Designing a minibinder for a Hint domain-containing protein

The target is a Hint domain-containing protein from an unclassified Dysgonomonas.

Target sequence: MTNKALLFIITSFLCINITAQSDNVVSHCLAAGTQIRMWDDTMKDIENIQVGDSIMSFDVETQKYSTSKVKKVYSVMHSRLIRITLANDMQILTTYDHPFLSTNGWKSLDPNRTKSYKRYDDVEQYNIGDNLLYYDIVTTNYSTIKSIDGITTPTKTYSLELEGDGAFIANSFLVGQE

Starting binder sequence: SLDEALADFELDEEEERAVARMRARIEKALASLGKSEADLTPEERERVEEMRLAARQWIEENR

This is the structural model for those sequences.
Amino acid sequence: MTNKALLFIITSFLCINITAQSDNVVSHCLAAGTQIRMWDDTMKDIENIQVGDSIMSFDVETQKYSTSKVKKVYSVMHSRLIRITLANDMQILTTYDHPFLSTNGWKSLDPNRTKSYKRYDDVEQYNIGDNLLYYDIVTTNYSTIKSIDGITTPTKTYSLELEGDGAFIANSFLVGQE
Amino acid sequence: SLDEALADFELDEEEERAVARMRARIEKALASLGKSEADLTPEERERVEEMRLAARQWIEENR
């Protein structure tokens, strides 16, 4: 009875884990502890985001905020990350290839790799001095990249794929989805 | 207003709590800006309206 039910549960988890691992491709990711802005303007750490959660999204073409459901969550360890620091002291710990919205469209530190993913055919490289967009209370604002620092400590990271094509809000940065 | 955006809905308890959270967040945002709604720029007003419609969208998607 309980042993048989436990066996079914274990077997189901093993099957789910195998499927999830086969779908975990190394891609552009954000470090654990990154705060995701939810549909109701509250914050939730990226490691706690679940499929079906409703998060704030931004439509690049219309320049309007909306709500999108999380379609898929990816999790992977990365050994090489960067920390971007803006002039207003906002920070985010990210992979080299993660796309960020700027005053001049999508940018990443490794645009050739970023272009290999869907959605980012026109991505360009950012540099110190470029303006990244961020969500400022109820408006879109921007701040200048002040520094980019390499981090080589292995770090658990996450990617989100949304229903629809919008950007999402991570540590108040407007960032690309998977 | 949020009441106007949701006027055609009969909300359950979970939905009412979600709406109350959004109302509180809008009020907090206005207080942080030091503005009444009448003093908002067009961009700020549009975003506040988008926040109101997000509550409607959430309710529609979770029913």

All structures and outcomes here are computed predictions, and none has been tested experimentally.

Round 1. The binder variant Arg47→Val with Trp58→Ile shows a large predicted loss in affinity relative to the starting design, our first baseline. In helix 3, Arg47 lies against the target's Met56, Tyr65, Tyr135 and Val138 and hydrogen-bonds to Tyr135, while Trp58 rests on the target's Trp39. The variant cannot be placed reliably on the target. Both replacements are shorter, and either could be responsible.

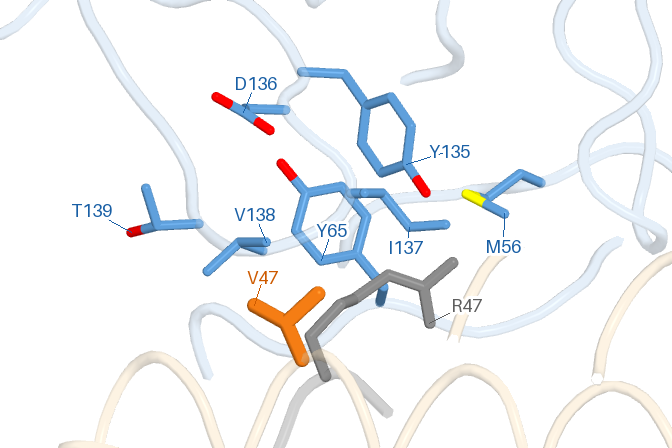
Arg47→Val near the target's Met56, Tyr65, Tyr135 and Val138, with the old side chain gray, the new one orange and target residues blue. Here and below, any dashes link polar atoms that lie close in one sampled model; only those that persist from model to model count as bonds in the text.

Round 2. Were the binder to take on Ala5→Leu and Glu46→Val, the predicted result would be improved binding. Position 5, in helix 1, makes no lasting target contact before or after. Valine at 46, in helix 3, gives up glutamate's salt bridge to the target's Lys64 and adds no contact. That bridge is evidently dispensable, but the contacts do not explain the gain. Both mutations enter the baseline.

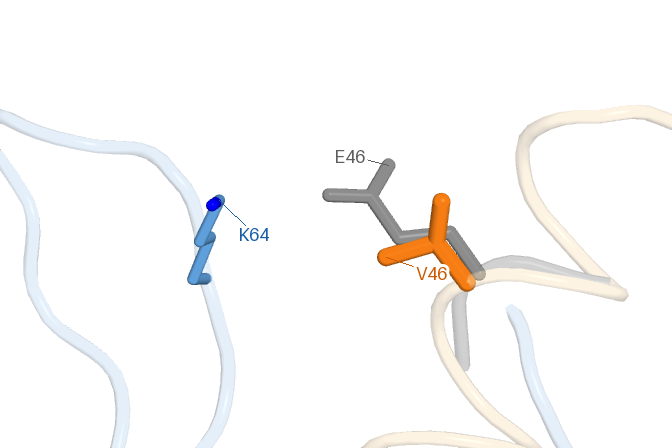
Glu46→Val beside the target's Lys64.

Round 3. When you put Arg47→Gly and Gln57→Arg into the binder, predicted affinity rises. Glycine surrenders arginine's contacts and only grazes the target's Val138. Farther along helix 3, Gln57 merely brushes the target's Ser66 and Thr67 in this baseline, whereas Arg57 hydrogen-bonds to Thr67. Arginine's long reach may help, though the two effects cannot be separated. Both mutations are carried forward.

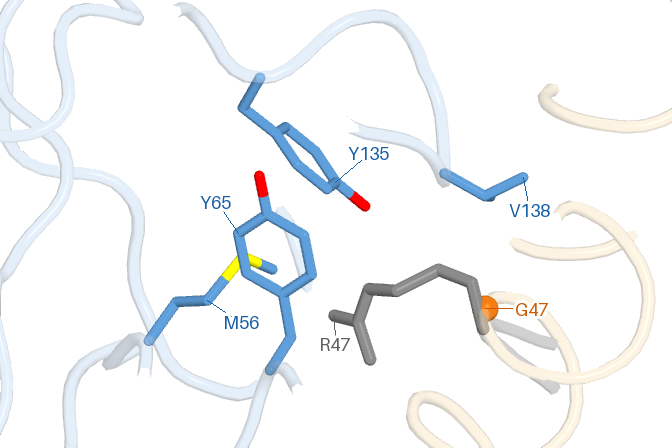
Arg47→Gly with the target's Met56, Tyr65, Tyr135 and Val138.

Round 4. Arg25→Glu and Leu33→Phe, placed in the baseline, shift predicted binding sharply for the worse. In helix 2, Arg25 forms a salt bridge and a backbone hydrogen bond with the target's Asp41, despite the target's positive Arg37 nearby, and Leu33 nestles against the target's Ile137. No dependable binding mode emerges. Glutamate could repel Asp41, or phenylalanine could be too bulky beside Ile137.

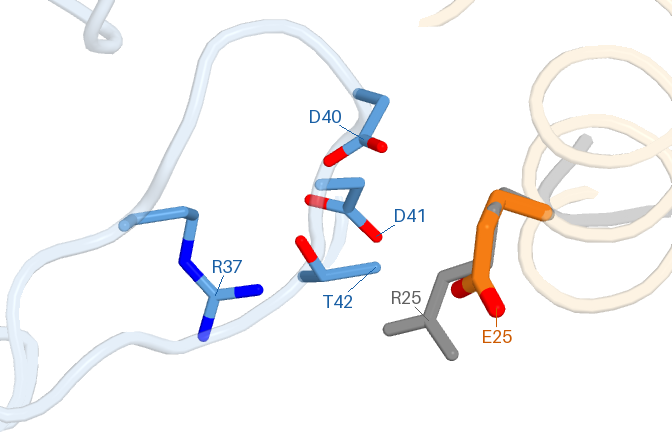
Arg25→Glu, overlaid on the earlier design's pose, near the target's Arg37, Asp40, Asp41 and Thr42.

Round 5. With Ala29→Phe and Arg57→Glu, the binder is predicted to associate far less readily than the baseline. Ala29, in helix 2, skims the target's Ile137 and Val138; phenylalanine presses on Val138, while Glu57 loses the hydrogen bond to the target's Thr67. The binder shifts, gaining contacts around the target's Trp39, Asp40 and Thr42, but its Met22, Leu33 and Glu43 part from the target's Asp40, Ile137 and Thr139, respectively. The new contacts apparently fail to compensate.

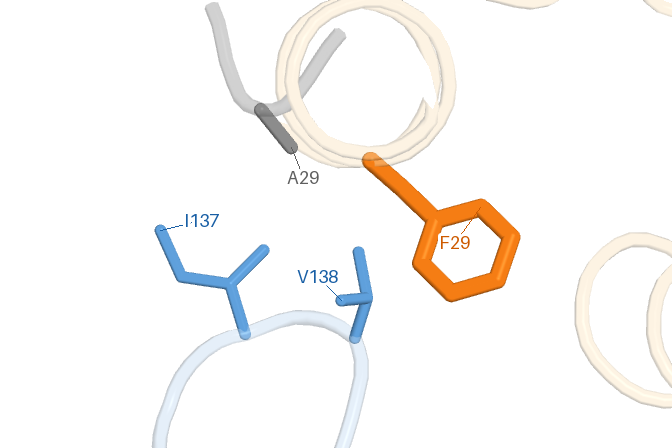
Ala29→Phe next to the target's Ile137 and Val138.

Round 6. Judged against the baseline, Gly47→Met confers greatly diminished predicted binding. Methionine reaches the target's Tyr65 and Val138, and the binder's Arg25 gains a hydrogen bond to the target's Tyr135. However, the binder's Leu33 slips from the target's Ile137 to Val138, and its Glu43 and Met51 lose the target's Thr139 and Asp41. Filling this space seems to unsettle the surrounding fit, although size alone cannot be the reason, since the starting design accommodates arginine here.

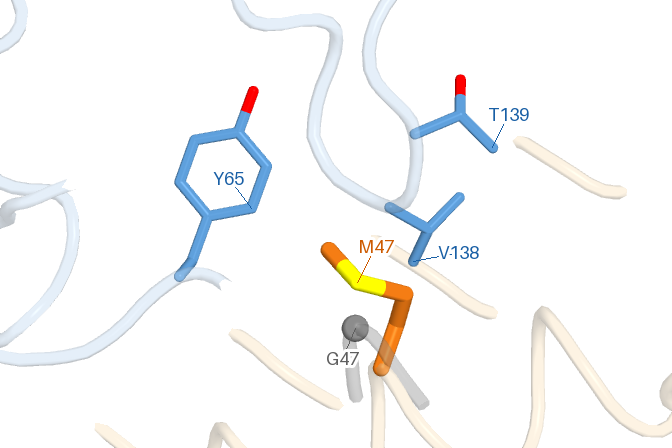
Gly47→Met among the target's Tyr65, Val138 and Thr139.

Round 7. The variant Ala55→Arg with Arg57→Gly shows a large loss in computed affinity. Ala55, in helix 3, sits just within reach of the target's Trp39, and Arg57 supplies the hydrogen bond to the target's Thr67. The variant's position on the target is uncertain. Arginine may crowd Trp39, while glycine removes the bonding side chain and could loosen the helix.

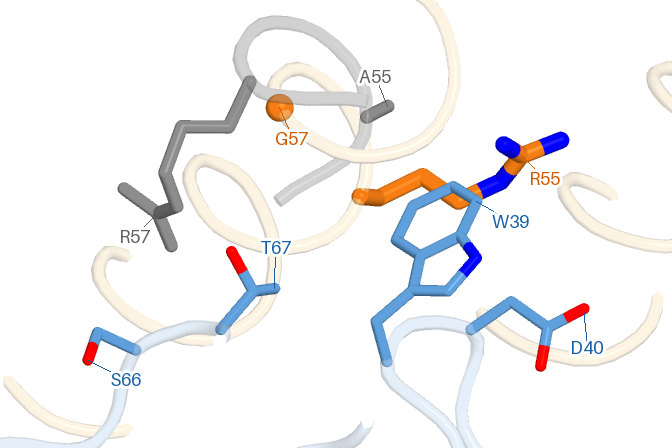
Ala55→Arg and Arg57→Gly near the target's Trp39, Asp40, Ser66 and Thr67.

Round 8. Were the binder to take on Ala18→Phe, the predicted result would be a severe loss of binding. Ala18, in helix 2, sits directly against the target's Trp39, and with phenylalanine no convincing complex forms. An aromatic ring might seem a natural partner for tryptophan, but this lone mutation suggests there is room only for something small.

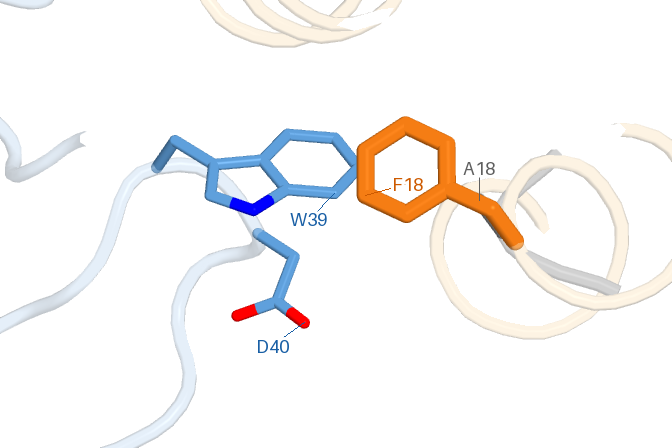
Ala18→Phe, overlaid on the earlier design's pose, beside the target's Trp39 and Asp40.

Round 9. When you put Leu33→Arg and Glu61→Asn into the binder, predicted affinity falls steeply. Leu33 provides a nonpolar partner for the target's Ile137, and Glu61, near the end of helix 3, lies along the target's Lys69. The variant finds no reliable placement. Arginine brings charge to a greasy contact and asparagine removes a charge complementary to lysine, so either may hurt.

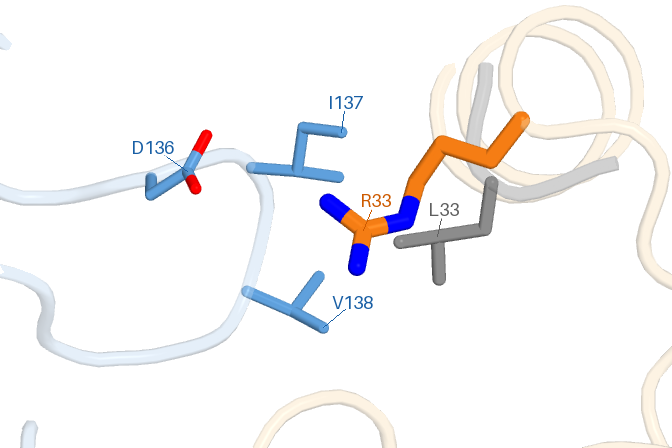
Leu33→Arg, overlaid on the earlier design's pose, by the target's Asp136, Ile137 and Val138.

Round 10. Arg25→Lys and Ser32→Tyr, placed in the baseline, shift predicted binding strongly downward. Arg25 grips the target's Asp41 through both side chain and backbone, while Ser32, in helix 2, lightly touches the target's Ile137. The resulting complex is too uncertain to read. Lysine keeps the charge but may not reproduce arginine's hydrogen bonds; alternatively, tyrosine may not fit.

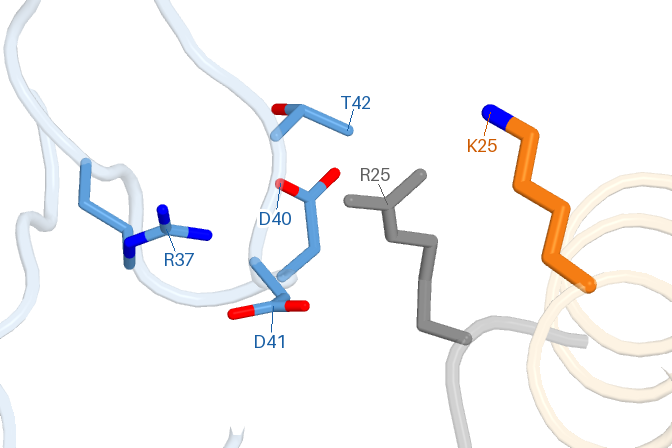
Arg25→Lys, overlaid on the earlier design's pose, near the target's Arg37, Asp40, Asp41 and Thr42.

Round 11. With Arg57→His and Glu61→Trp, the binder is expected to associate much less readily. Histidine hardly reaches the target's Thr67, and the hydrogen bond disappears. Tryptophan spreads over the target's Ser54, Thr67, Ser68 and Lys69, where glutamate meets only Lys69. The binder's Glu50 also gains contact with the target's Lys64 and a hydrogen bond to the backbone of Tyr65. Broader contact apparently does not make up for the lost bond or charges.

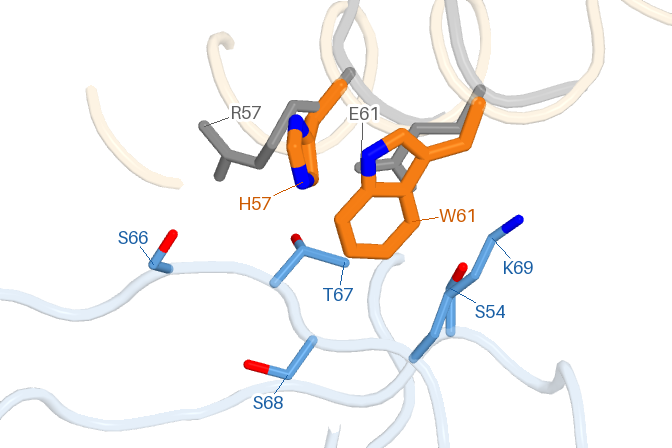
Glu61→Trp and Arg57→His along the target's Ser54, Ser66, Thr67, Ser68 and Lys69.

Round 12. Judged against the baseline, Arg21→Ala with Met22→Tyr confers far weaker predicted binding. In helix 2, Arg21 forms a salt bridge with the target's Asp40, and Met22 lies across the target's Trp39 and Asp40. No trustworthy arrangement is found. Alanine cannot make the bridge, and tyrosine's rigid ring may not settle where flexible methionine does.

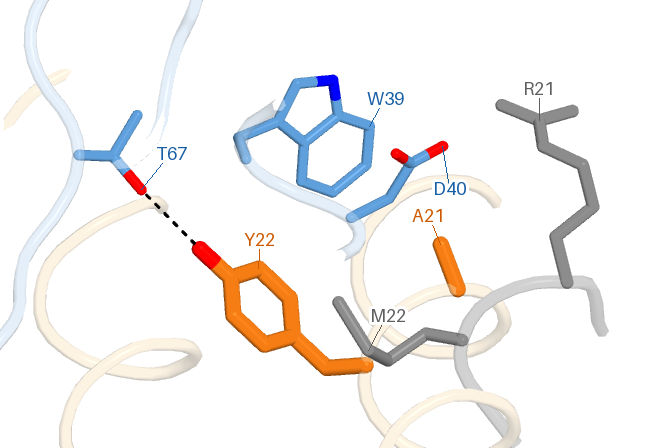
Met22→Tyr and Arg21→Ala with the target's Trp39, Asp40 and Thr67.

Round 13. The variant Glu44→Leu with Glu50→Asp shows a large drop in predicted affinity. In helix 3, Glu44 rests against the target's Val138 and Thr139, and Glu50 against the target's Tyr65. The variant has no well-defined position on the target. Leucine removes a charge, while aspartate is shorter and less suited to a helix than glutamate; either could matter.

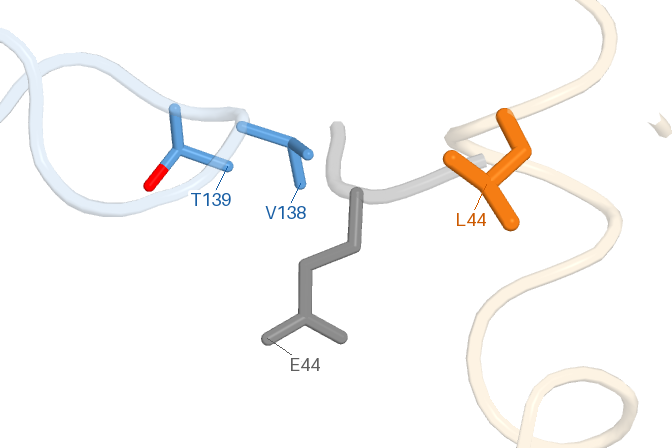
Glu44→Leu, overlaid on the earlier design's pose, beside the target's Val138 and Thr139.

Round 14. Were the binder to take on Ser1→Asp and Leu53→Glu, predicted binding would be about the same. Neither position 1, at the chain's tip, nor position 53, in helix 3, holds a target contact before or after. The added negative charge probably lies too far from the interface to matter, and the baseline stays unchanged.

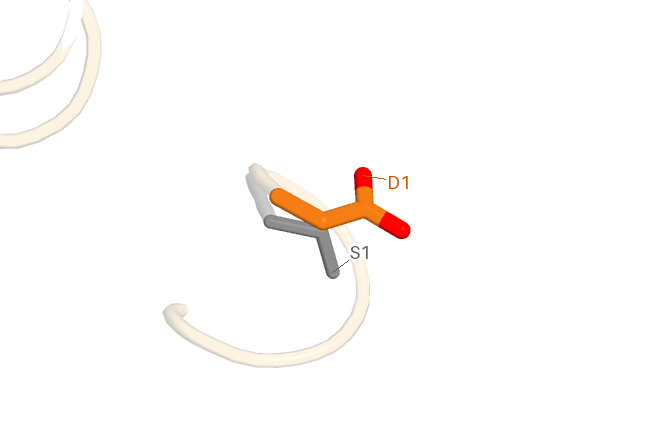
Ser1→Asp, with no target residue close enough to draw.

Round 15. When you put Gly47→Leu and Glu61→Gln into the binder, computed affinity plunges. Gly47 grazes the target's Val138 and Glu61 meets the target's Lys69, but the variant cannot be positioned with confidence. Leucine may disturb the fit as methionine seems to in round 6. Glutamine keeps glutamate's length without its charge, which could also contribute.

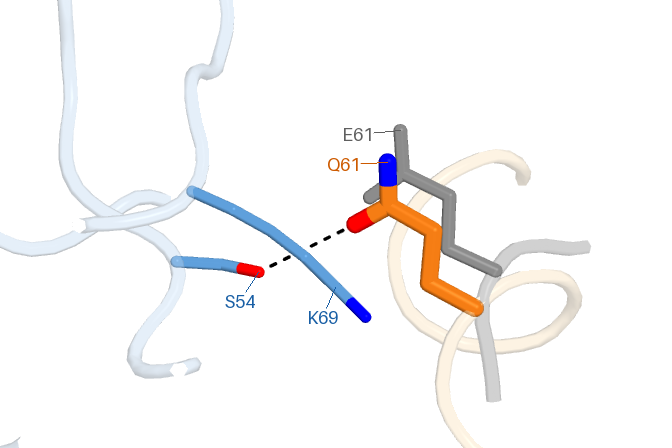
Glu61→Gln near the target's Ser54 and Lys69.

Round 16. Ala29→Lys, placed in the baseline, shifts predicted binding favorably. Where alanine only skims the target's Ile137 and Val138, lysine lies along both. It also forms a salt bridge with the target's Asp41 and hydrogen-bonds to the target's Tyr135 and the backbone of Ile137. A flexible carbon chain with a charged tip appears to suit this mixed surface, outweighing any repulsion from the target's nearby Arg37. This single mutation joins the baseline.

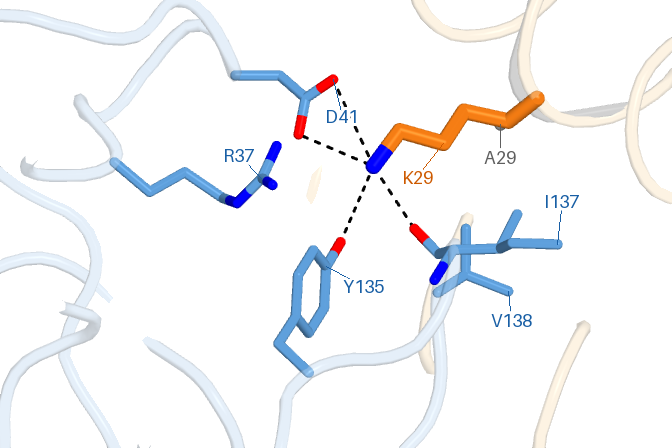
Ala29→Lys among the target's Arg37, Asp41, Tyr135, Ile137 and Val138.

Round 17. With Lys29→Arg and Glu50→Phe, the binder is predicted to associate far less readily. Lys29 links the target's Asp41, Tyr135 and Ile137, while Glu50 leans on the target's Tyr65. No credible binding mode remains. Arginine's broad, flat head may not fit where lysine's compact tip does, but phenylalanine beside Tyr65 could equally be the cause.

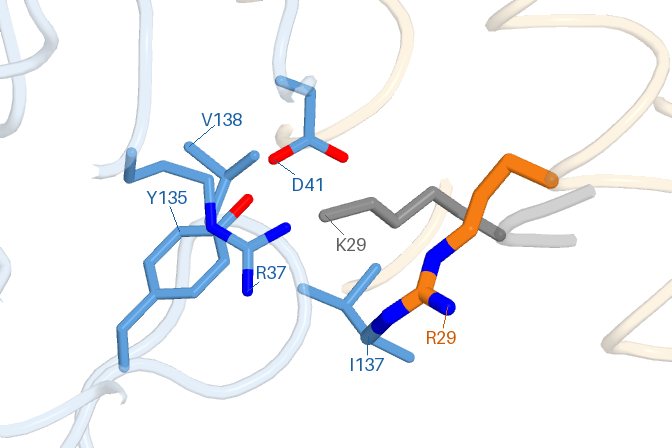
Lys29→Arg with the target's Arg37, Asp41, Tyr135, Ile137 and Val138.

Round 18. Judged against the baseline, Glu50→Pro with Ala54→Ser confers greatly reduced predicted binding. Glu50 contacts the target's Tyr65, and Ala54 just reaches the target's Trp39 and Thr67. The variant's placement is unreliable. Proline in the middle of helix 3 probably disrupts its backbone hydrogen bonding, though serine also favors helices less than alanine does.

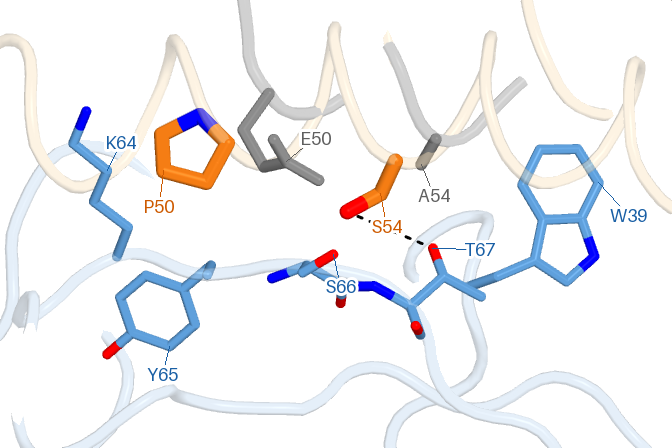
Ala54→Ser and Glu50→Pro near the target's Trp39, Lys64, Tyr65, Ser66 and Thr67.

The best design overall comes from round 16 and carries Ala5→Leu, Ala29→Lys, Glu46→Val, Arg47→Gly and Gln57→Arg. It is predicted to bind far better than the starting design, with a confidently modelled interface.

Final binder sequence: SLDELLADFELDEEEERAVARMRARIEKKLASLGKSEADLTPEERVGVEEMRLAARRWIEENR

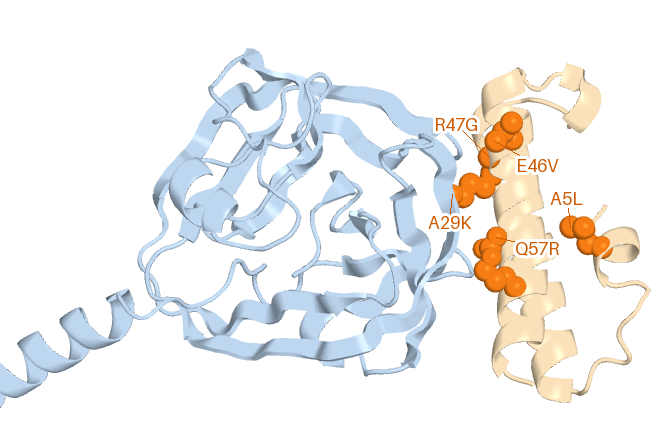
The whole final complex, with the target pale blue, the binder pale orange and side chains that differ from the start as orange spheres.

For this target, the predictions favor positive side chains on helix 2: Arg21 facing the target's Asp40, and Arg25 and Lys29 facing its Asp41. Lys29, which also reaches the target's Tyr135, Ile137 and Val138, is the only gain traced to a single mutation. Around the target's Trp39, they favor a small Ala18 alongside nonpolar Met22 and Trp58, and at the target's Ile137, a small Ser32 and aliphatic Leu33.

On helix 3, the favored design has Gly47 and a long hydrogen-bond donor, Arg57, for the target's Thr67. Its Glu43 and Glu44 meet the target's Val138–Thr139 loop, while its Glu50, Met51 and Glu61 meet the target's Tyr65, Asp41 and Lys69, respectively.

The predictions argue most directly against phenylalanine at binder position 18 and methionine at 47. Paired mutations also suggest, less firmly, avoiding proline within helix 3, new aromatic rings at the interface, and even conservative replacements of Arg25, Lys29, Glu50 or Glu61.